# Substitutions in an antibody Fv directed at a YrzI family small protein

A glutamate on a helix of the target, a YrzI family small protein, stands out in the binding site: the starting antibody Fv meets it with a salt bridge, a hydrogen bond and side-chain packing together. The surrounding surface is mostly helical. All structures here are computed, and every statement about binding comes from a prediction of the interface rather than a measurement.

Target sequence: MNAHTFFMTVRELRICQKNYFRNRDQESLKQSKHFEEMIDMEIKRVENEFRKRGLDLYSYKYKK

Starting Fv: VH: QVQLQQSGPELVRPGVSVKISCKGSGYTFTGFNMHWVKQSHAESLEWIGVIKPSNGKANYNQKFKDKATMTVDISSSTAYLELARLTSEDSAIYYCARSLGNRPSMSYWGQGTLVTVSS VL: DIVMTQTPKFLLVSAGDKVTITCKASQSIDDELTWYQQKPGQSPKLLIYYTMFRLAGVPDRFTGSGYGTDFTFTISTVQAEDLAVYFCQQGKNLPLTFGGGTKVEIK

The two are predicted to dock like this:
Amino acid sequence: MNAHTFFMTVRELRICQKNYFRNRDQESLKQSKHFEEMIDMEIKRVENEFRKRGLDLYSYKYKK
Amino acid sequence: QVQLQQSGPELVRPGVSVKISCKGSGYTFTGFNMHWVKQSHAESLEWIGVIKPSNGKANYNQKFKDKATMTVDISSSTAYLELARLTSEDSAIYYCARSLGNRPSMSYWGQGTLVTVSS
Amino acid sequence: DIVMTQTPKFLLVSAGDKVTITCKASQSIDDELTWYQQKPGQSPKLLIYYTMFRLAGVPDRFTGSGYGTDFTFTISTVQAEDLAVYFCQQGKNLPLTFGGGTKVEIK
Repeated sequence: MNAHTFFMTVRELRICQKNYFRNRDQESLKQSKHFEEMIDMEIKRVENEFRKRGLDLYSYKYKK
Repeated sequence: QVQLQQSGPELVRPGVSVKISCKGSGYTFTGFNMHWVKQSHAESLEWIGVIKPSNGKANYNQKFKDKATMTVDISSSTAYLELARLTSEDSAIYYCARSLGNRPSMSYWGQGTLVTVSS
Repeated sequence: DIVMTQTPKFLLVSAGDKVTITCKASQSIDDELTWYQQKPGQSPKLLIYYTMFRLAGVPDRFTGSGYGTDFTFTISTVQAEDLAVYFCQQGKNLPLTFGGGTKVEIK
């Protein structure tokens, strides 16, 4: 998942969560859970990539 | 379980008006926009308009502005589409559809109401 | 009005084939594109919104991509139950407008 797609996924999660708190509708809840799973899978994928490369997640730095 | 239950089929003569109902259940009726869509045949969907149930404000497709009137009754959680002065060109299936959250996408659709105008 | 030109109008495919449907907008709609599926005798069903987001419960063989004016909908491995008419819809400007539909049939 590229950075733009990750941002859009997180943005949609927040919109679904806010809609759920406003309306308590099952559609927003289900969609929120769907995006939570996508984000959790992406976090796991990135953590596995760091492990494969021998990188510590907390010591990761950008080249600036 | 979100459901949109529409009134039954209408067979009418030209010049008559009809009023289609769409009862929403399983959600907070005033929290979502209601759309109306015309299907003249299997490959023709046309957006009629959208109504906001909380205040009754509507936006119409200009094509339908003199044909269609959308209203809501919050107390019965029911949206209405009235079609005026029917002609054979108005023969179609008419759907109500609830918005996906506050997006201009329609995630729940009624079963459709067939309107047949015959001479 | 934003005109949505959907191609092809008809596909006859075998189960397991890849299906690709294109939708072109007459002006930019950014990412405000929705894909619907309508099976015979049924109401339309929302599959994908904002170009690429599947509604919860939609199988991952359905994908969408694009930006601006050119959009693509794909069924990676078509199944018999995917027999339907598919519609794109733009949500950028009122009136909301639909593509002309693509009928997908399975041999």

Binder residues are labelled VH or VL and numbered sequentially along each chain, not by an antibody scheme. The glutamate, target Glu27, faces CDR-H3. CDR-H1 reaches target Asn23 and Asp25, while CDR-L2 lies across the target's helical surface at Met8, Thr9 and Glu12 and between Lys30 and Phe35. Each design is built from the current lead, initially the starting Fv, and compared with it.

## Design 1: VL Tyr50Phe + Phe53Ile + Arg54His

Should VL Tyr50Phe + Phe53Ile + Arg54His be made, recognition of the target is predicted to deteriorate. In the lead's CDR-L2, Tyr50 rests on target Glu12, Phe53 covers target Met8, Thr9, Glu12 and Phe35, and Arg54 forms a backbone hydrogen bond with target Gln31. The variant cannot be placed reliably, so its contacts are unknown. Isoleucine may cover the patch less well than a flat ring, but the substitutions cannot be separated.

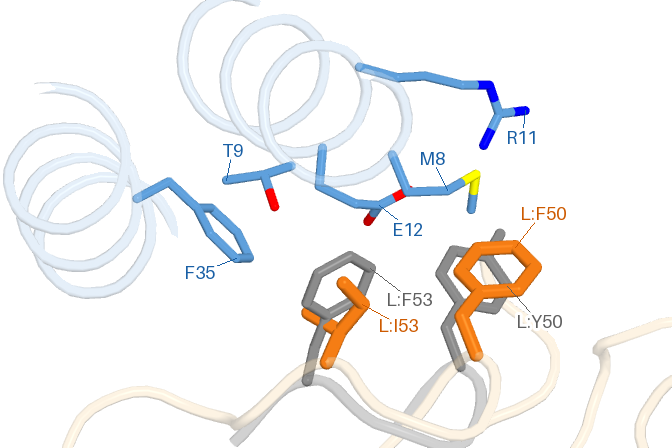
VL Phe53Ile and Tyr50Phe near target Met8, Thr9, Glu12 and Phe35, with old side chains in gray, new ones in orange and target residues in blue. These views use one predicted model apiece and draw its polar contacts as dashes; the text goes by what most predictions agree on, which may be fewer bonds.

## Design 2: VH Arg103Tyr

VH Arg103Tyr is expected to lower affinity for the target. The CDR-H3 arginine forms a salt bridge with target Glu12, which neutral tyrosine cannot reproduce. Loss of that charge pair is a plausible cause, although the variant gives no dependable structure to confirm it.

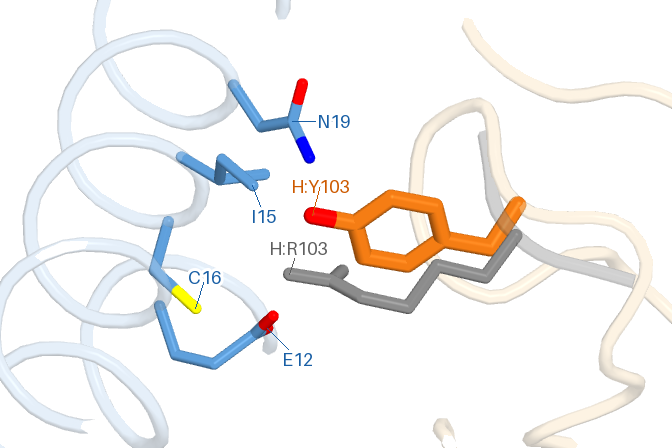
VH Arg103Tyr beside target Glu12, Ile15, Cys16 and Asn19.

## Design 3: VH Ser107Tyr + VL Tyr49Phe

Against the target, VH Ser107Tyr + VL Tyr49Phe makes for a worse predicted binder. VH Ser107 in CDR-H3 hydrogen-bonds to target Glu27, and framework residue VL Tyr49 both packs against and hydrogen-bonds to target Gln31. The new binding mode is uncertain. Crowding from the larger VH side chain and removal of the VL hydroxyl could each contribute.

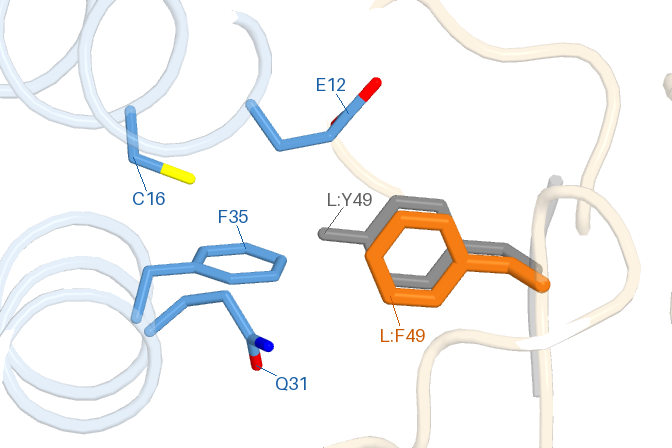
VL Tyr49Phe with target Glu12, Cys16, Gln31 and Phe35.

## Design 4: VH Phe32Leu + VL Tyr49Pro

As modelled, VH Phe32Leu + VL Tyr49Pro weakens binding to the target. The pair removes the CDR-H1 ring lying against target Asn23 and Asp25 and the framework tyrosine that engages target Gln31. Proline also restricts the backbone and could disturb the approach to CDR-L2. With no trustworthy placement of the variant, neither substitution can be singled out.

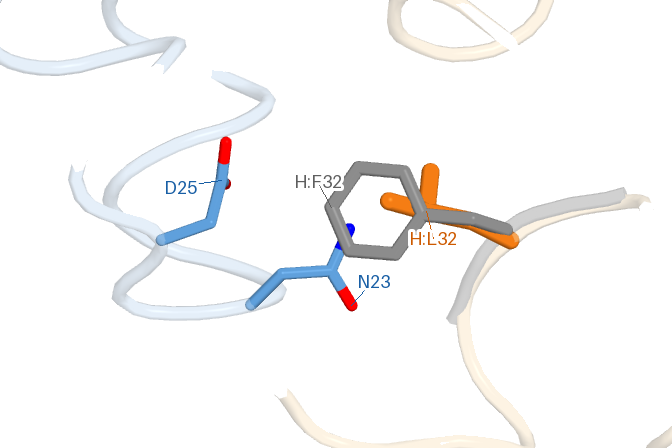
VH Phe32Leu near target Asn23 and Asp25, with the variant superimposed on the earlier design's pose.

## Design 5: VH Gly31Asn + VH Arg103His + VL Phe53Asn

Computed affinity following VH Gly31Asn + VH Arg103His + VL Phe53Asn turns out lower. VH Gly31 in CDR-H1 only grazes target Asn23, but the other positions are more involved. Histidine is shorter than arginine and mostly neutral, making it an unlikely salt-bridge partner for target Glu12. Small, polar asparagine seems a poor replacement for the VL ring against target Met8 and Phe35. Both explanations are inferences, since the variant's pose is unresolved.

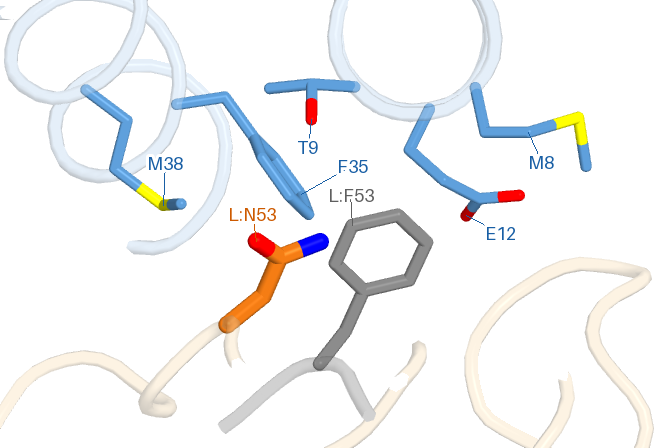
VL Phe53Asn among target Met8, Thr9, Glu12, Phe35 and Met38.

## Design 6: VH Phe32Tyr + Leu100His + Asn102Ser

Set against the current lead, the VH Phe32Tyr + Leu100His + Asn102Ser variant shows inferior predicted binding. In the lead, VH Phe32 touches target Asn23 and Asp25, while in CDR-H3 Leu100 lies against target Glu27 and Asn102 just reaches target Asn19. The substitutions add polarity at the packing positions and shorten the peripheral one. No reliable complex emerges to show which matters.

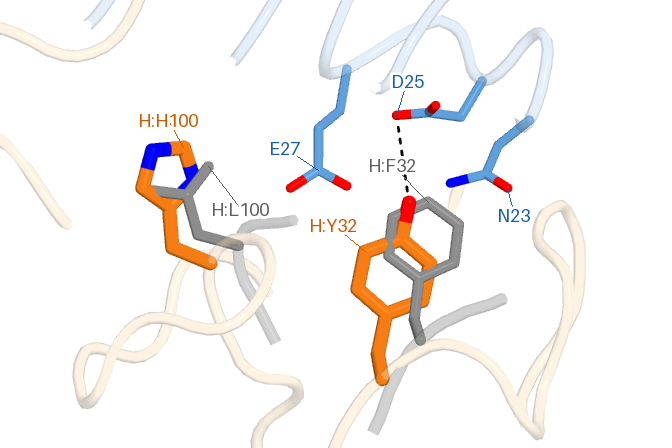
VH Phe32Tyr and Leu100His with target Asn23, Asp25 and Glu27.

## Design 7: VH Thr28Ser + VL Ala56Leu

Should VH Thr28Ser + VL Ala56Leu be introduced, recognition is expected to deteriorate. VH Thr28 in CDR-H1 has only marginal contact with target Asn23. VL Ala56 in CDR-L2 nestles against target Lys30, Gln31 and His34, with a backbone hydrogen bond to Gln31. Leucine may be too large for this space, though the variant's geometry is uncertain and the VH substitution could contribute. The starting Fv remains the lead.

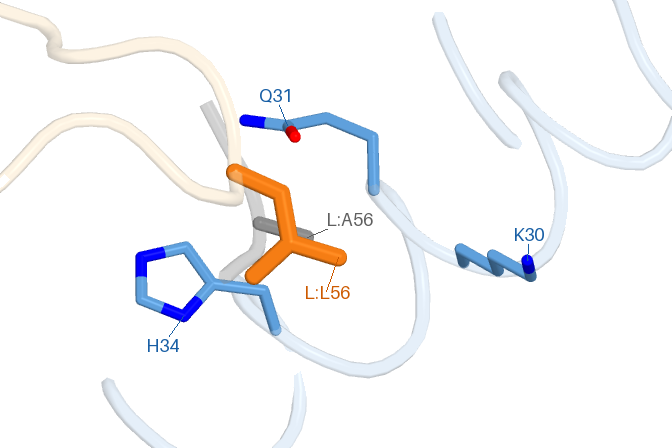
VL Ala56Leu beside target Lys30, Gln31 and His34.

## Design 8: VH Arg98Lys

VH Arg98Lys is expected to raise affinity for the target. At the base of CDR-H3, lysine keeps the salt bridge to target Glu27, using a compact amine in place of the broad guanidinium group.

Contacts shift elsewhere. VL Tyr49 gains packing against target Glu12 and loses its hydrogen bond to target Gln31, while VL Tyr50 moves from target Glu12 to Met8. VH Tyr108 stops packing against target Glu27, and VH Arg103 approaches the like charge of target Arg11. Lysine may let the Fv settle more favorably, but this mixed exchange does not clearly explain the gain. The design becomes the current lead.

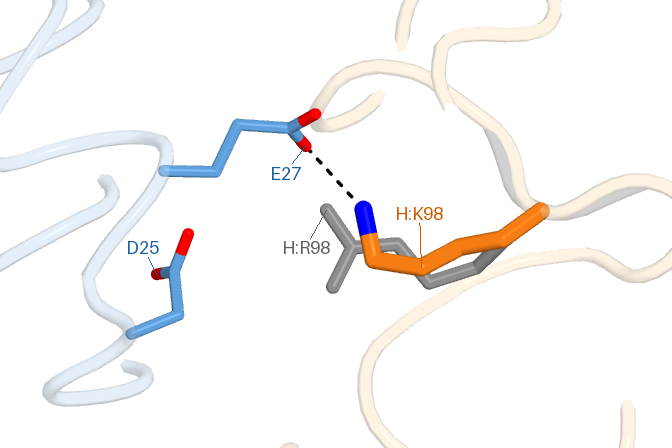
VH Arg98Lys with target Asp25 and Glu27.

## Design 9: VH Gly31Leu + Leu100Phe

VH Gly31Leu + Leu100Phe makes for a better binder in the prediction. VH Leu31 supplies a side chain to pack against target Asn23, and VH Phe100 keeps the contact with target Glu27 while extending to Gln31. Packing is lost between VH Phe32 and target Asn23 and between VL Tyr50 and target Met8, and VH Arg103 no longer sits close to target Arg11. The larger side chains probably fill the interface more fully, although their separate contributions are unknown. Both join VH Lys98 in the current lead.

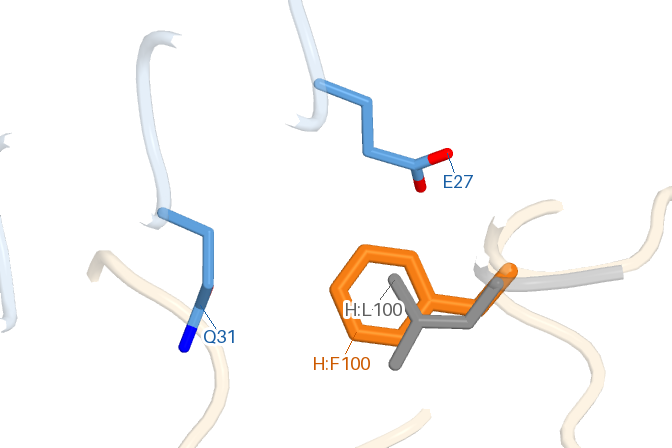
VH Leu100Phe beside target Glu27 and Gln31.

## Design 10: VH Phe32Tyr

Predicted affinity following VH Phe32Tyr turns out lower. Tyrosine retains the ring contact with Asp25, in a loop of the target, and adds a hydrogen bond to it. The contacts therefore do not explain the decline. In this setting, the new bond may not repay the cost of removing water from the polar groups. Design 9 remains the lead.

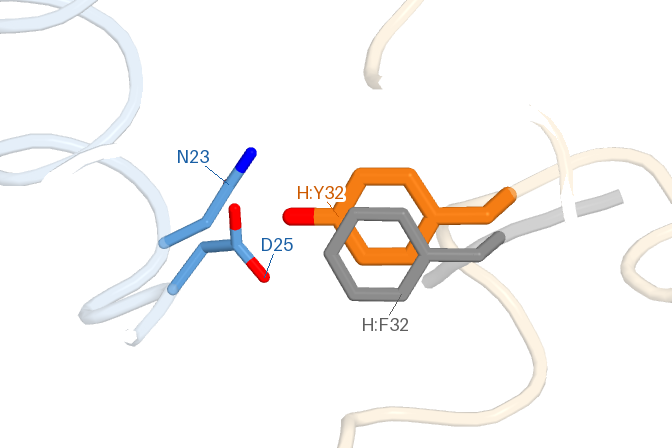
VH Phe32Tyr near target Asn23 and Asp25.

## Design 11: VH Leu31Thr + Phe32Tyr + Gly101Met

Compared with the current lead, the VH Leu31Thr + Phe32Tyr + Gly101Met variant shows superior computed binding. VH Thr31 preserves the packing against target Asn23, and VH Tyr32 now hydrogen-bonds to target Asn19 as well as Asp25. In CDR-H3, Gly101 merely brushes target Glu27, whereas Met101 lies against target Ile15, Cys16 and Asn19.

A flexible, nonpolar methionine plausibly suits this partly hydrophobic patch. Because VH Phe32Tyr alone is unfavorable, the gain appears to require at least one of its companions, acting directly or by altering the tyrosine's surroundings. All three substitutions pass into the current lead.

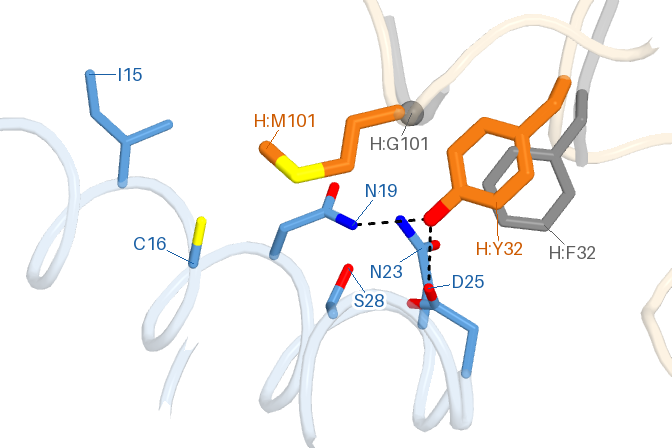
VH Phe32Tyr and Gly101Met with target Ile15, Cys16, Asn19 and Asp25.

## Design 12: VH Arg103Tyr

Should VH Arg103Tyr be made in this lead, recognition is predicted to deteriorate sharply. Here the arginine bridges to target Glu12 while again lying near target Arg11. Tyrosine removes that like-charge pairing and both hydrogen-bonds to and packs against Glu12, but gives up the salt bridge. VH Met101 also loses contact with target Ile15, as does VL Phe53 with target Thr9. Together with design 2, this suggests that the charge pair is worth more than relief from the nearby repulsion. The arginine is retained.

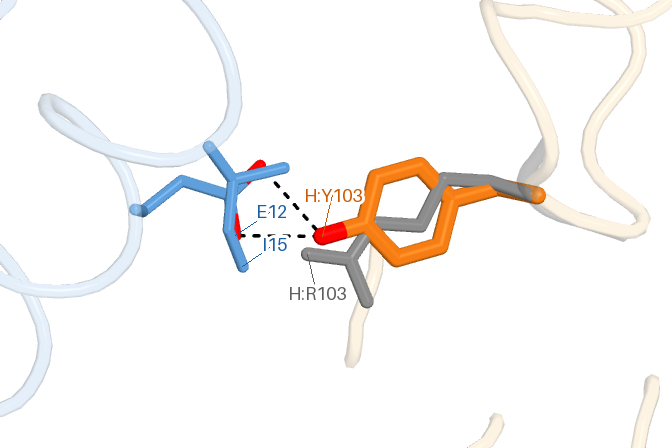
VH Arg103Tyr beside target Glu12 and Ile15.

## Design 13: VH Asn55Asp + Arg103Tyr + Pro104Asn

VH Asn55Asp + Arg103Tyr + Pro104Asn is expected to lower affinity. Neither VH position 55 in CDR-H2 nor 104 in CDR-H3 contacts the target consistently, before or after substitution. VH Tyr103 again replaces the salt bridge to target Glu12 with a hydrogen bond and packing. The same contacts with target Ile15 and Thr9 disappear, along with that between VL Met52 and target Met8. The added substitutions evidently do not make up for the arginine, and the lead is unchanged.

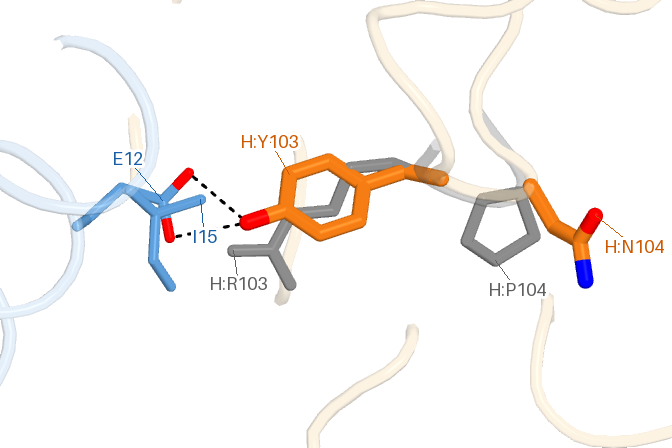
VH Arg103Tyr and Pro104Asn with target Glu12 and Ile15.

## Design 14: VH Tyr32Phe + VL Arg54Tyr

Against the target, VH Tyr32Phe + VL Arg54Tyr makes for a much worse predicted binder. VH Phe32 still touches target Asp25 but lacks the hydrogen bonds to it and to target Asn19. VL Tyr54 keeps the backbone hydrogen bonds that arginine makes with target Gln31 and His34, and adds packing against His34. Meanwhile, packing is lost between VL Ala56 and target Gln31 and between VH Met101 and target Ile15.

The VH hydroxyl may be useful in this background, unlike in design 10, but the VL substitution could equally account for the drop. Neither is kept.

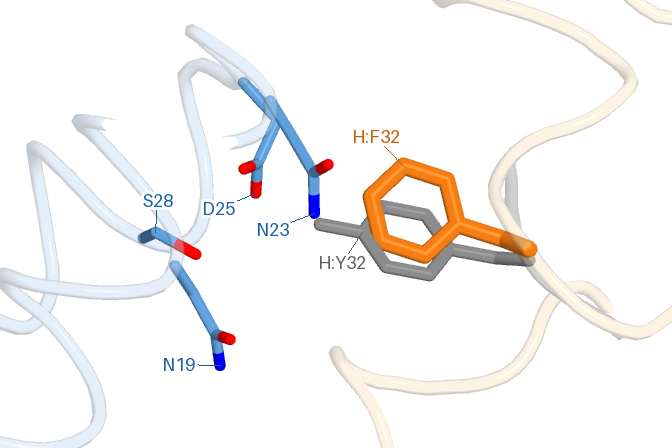
VH Tyr32Phe near target Asn19, Asn23, Asp25 and Ser28.

## Design 15: VH Ser107Lys + VL Tyr50Val

As computed, VH Ser107Lys + VL Tyr50Val greatly weakens binding. Despite its complementary charge, lysine makes only glancing contact with target Glu27, where serine forms a hydrogen bond. Valine gives up the light contact of VL Tyr50 with target Met8 and Arg11, and VH Met101 exchanges target Ile15 for Ser28. As in design 3, a short hydrogen-bonding residue may fit VH position 107 better than a large one, but neither design isolates that position.

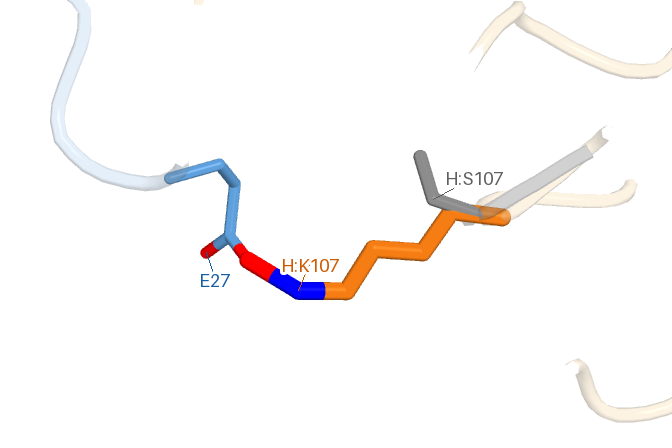
VH Ser107Lys beside target Glu27.

## The final design

Design 11 is the best overall, with far better predicted binding than the starting Fv and a modelled interface of moderate confidence. It carries VH Gly31Thr + Phe32Tyr + Arg98Lys + Leu100Phe + Gly101Met, and its VL is unchanged.

Final Fv: VH: QVQLQQSGPELVRPGVSVKISCKGSGYTFTTYNMHWVKQSHAESLEWIGVIKPSNGKANYNQKFKDKATMTVDISSSTAYLELARLTSEDSAIYYCAKSFMNRPSMSYWGQGTLVTVSS VL: DIVMTQTPKFLLVSAGDKVTITCKASQSIDDELTWYQQKPGQSPKLLIYYTMFRLAGVPDRFTGSGYGTDFTFTISTVQAEDLAVYFCQQGKNLPLTFGGGTKVEIK

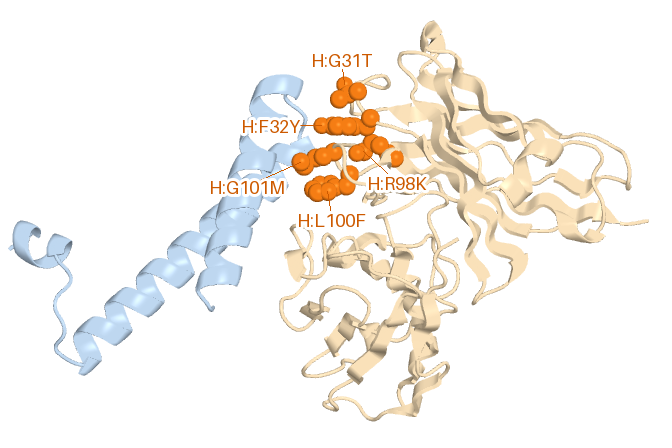
The whole final complex, with the target in pale blue, the binder in pale orange and side chains that differ from the start as orange spheres.

## What the target wants from a binder

The predictions favor positive partners for target Glu27 and Glu12. Single substitutions give the clearest evidence: lysine is preferred to arginine at VH 98, facing Glu27, and arginine to tyrosine at VH 103, facing Glu12.

Around these charges, combined substitutions point toward fuller packing: an aromatic ring at VH 100 against target Glu27 and Gln31, methionine at VH 101 against target Ile15, Cys16 and Asn19, and threonine or leucine at VH 31 against target Asn23. Tyrosine at VH 32 appears in a favored design only alongside VH Thr31 and Met101.

The predictions also support keeping the small, polar VH Ser107 at target Glu27, VL Tyr49 at target Glu12, the VL Phe53 ring over target Met8 and Phe35, and VL Arg54 and the small Ala56 along target Gram-free helical residues Gln31 and His34. These positions change only in combinations, so their individual roles are less certain. The modelled outcomes argue against neutralizing VH 103, enlarging small residues that already fit closely, and assuming that an added hydrogen bond or opposite charge must help regardless of its surroundings.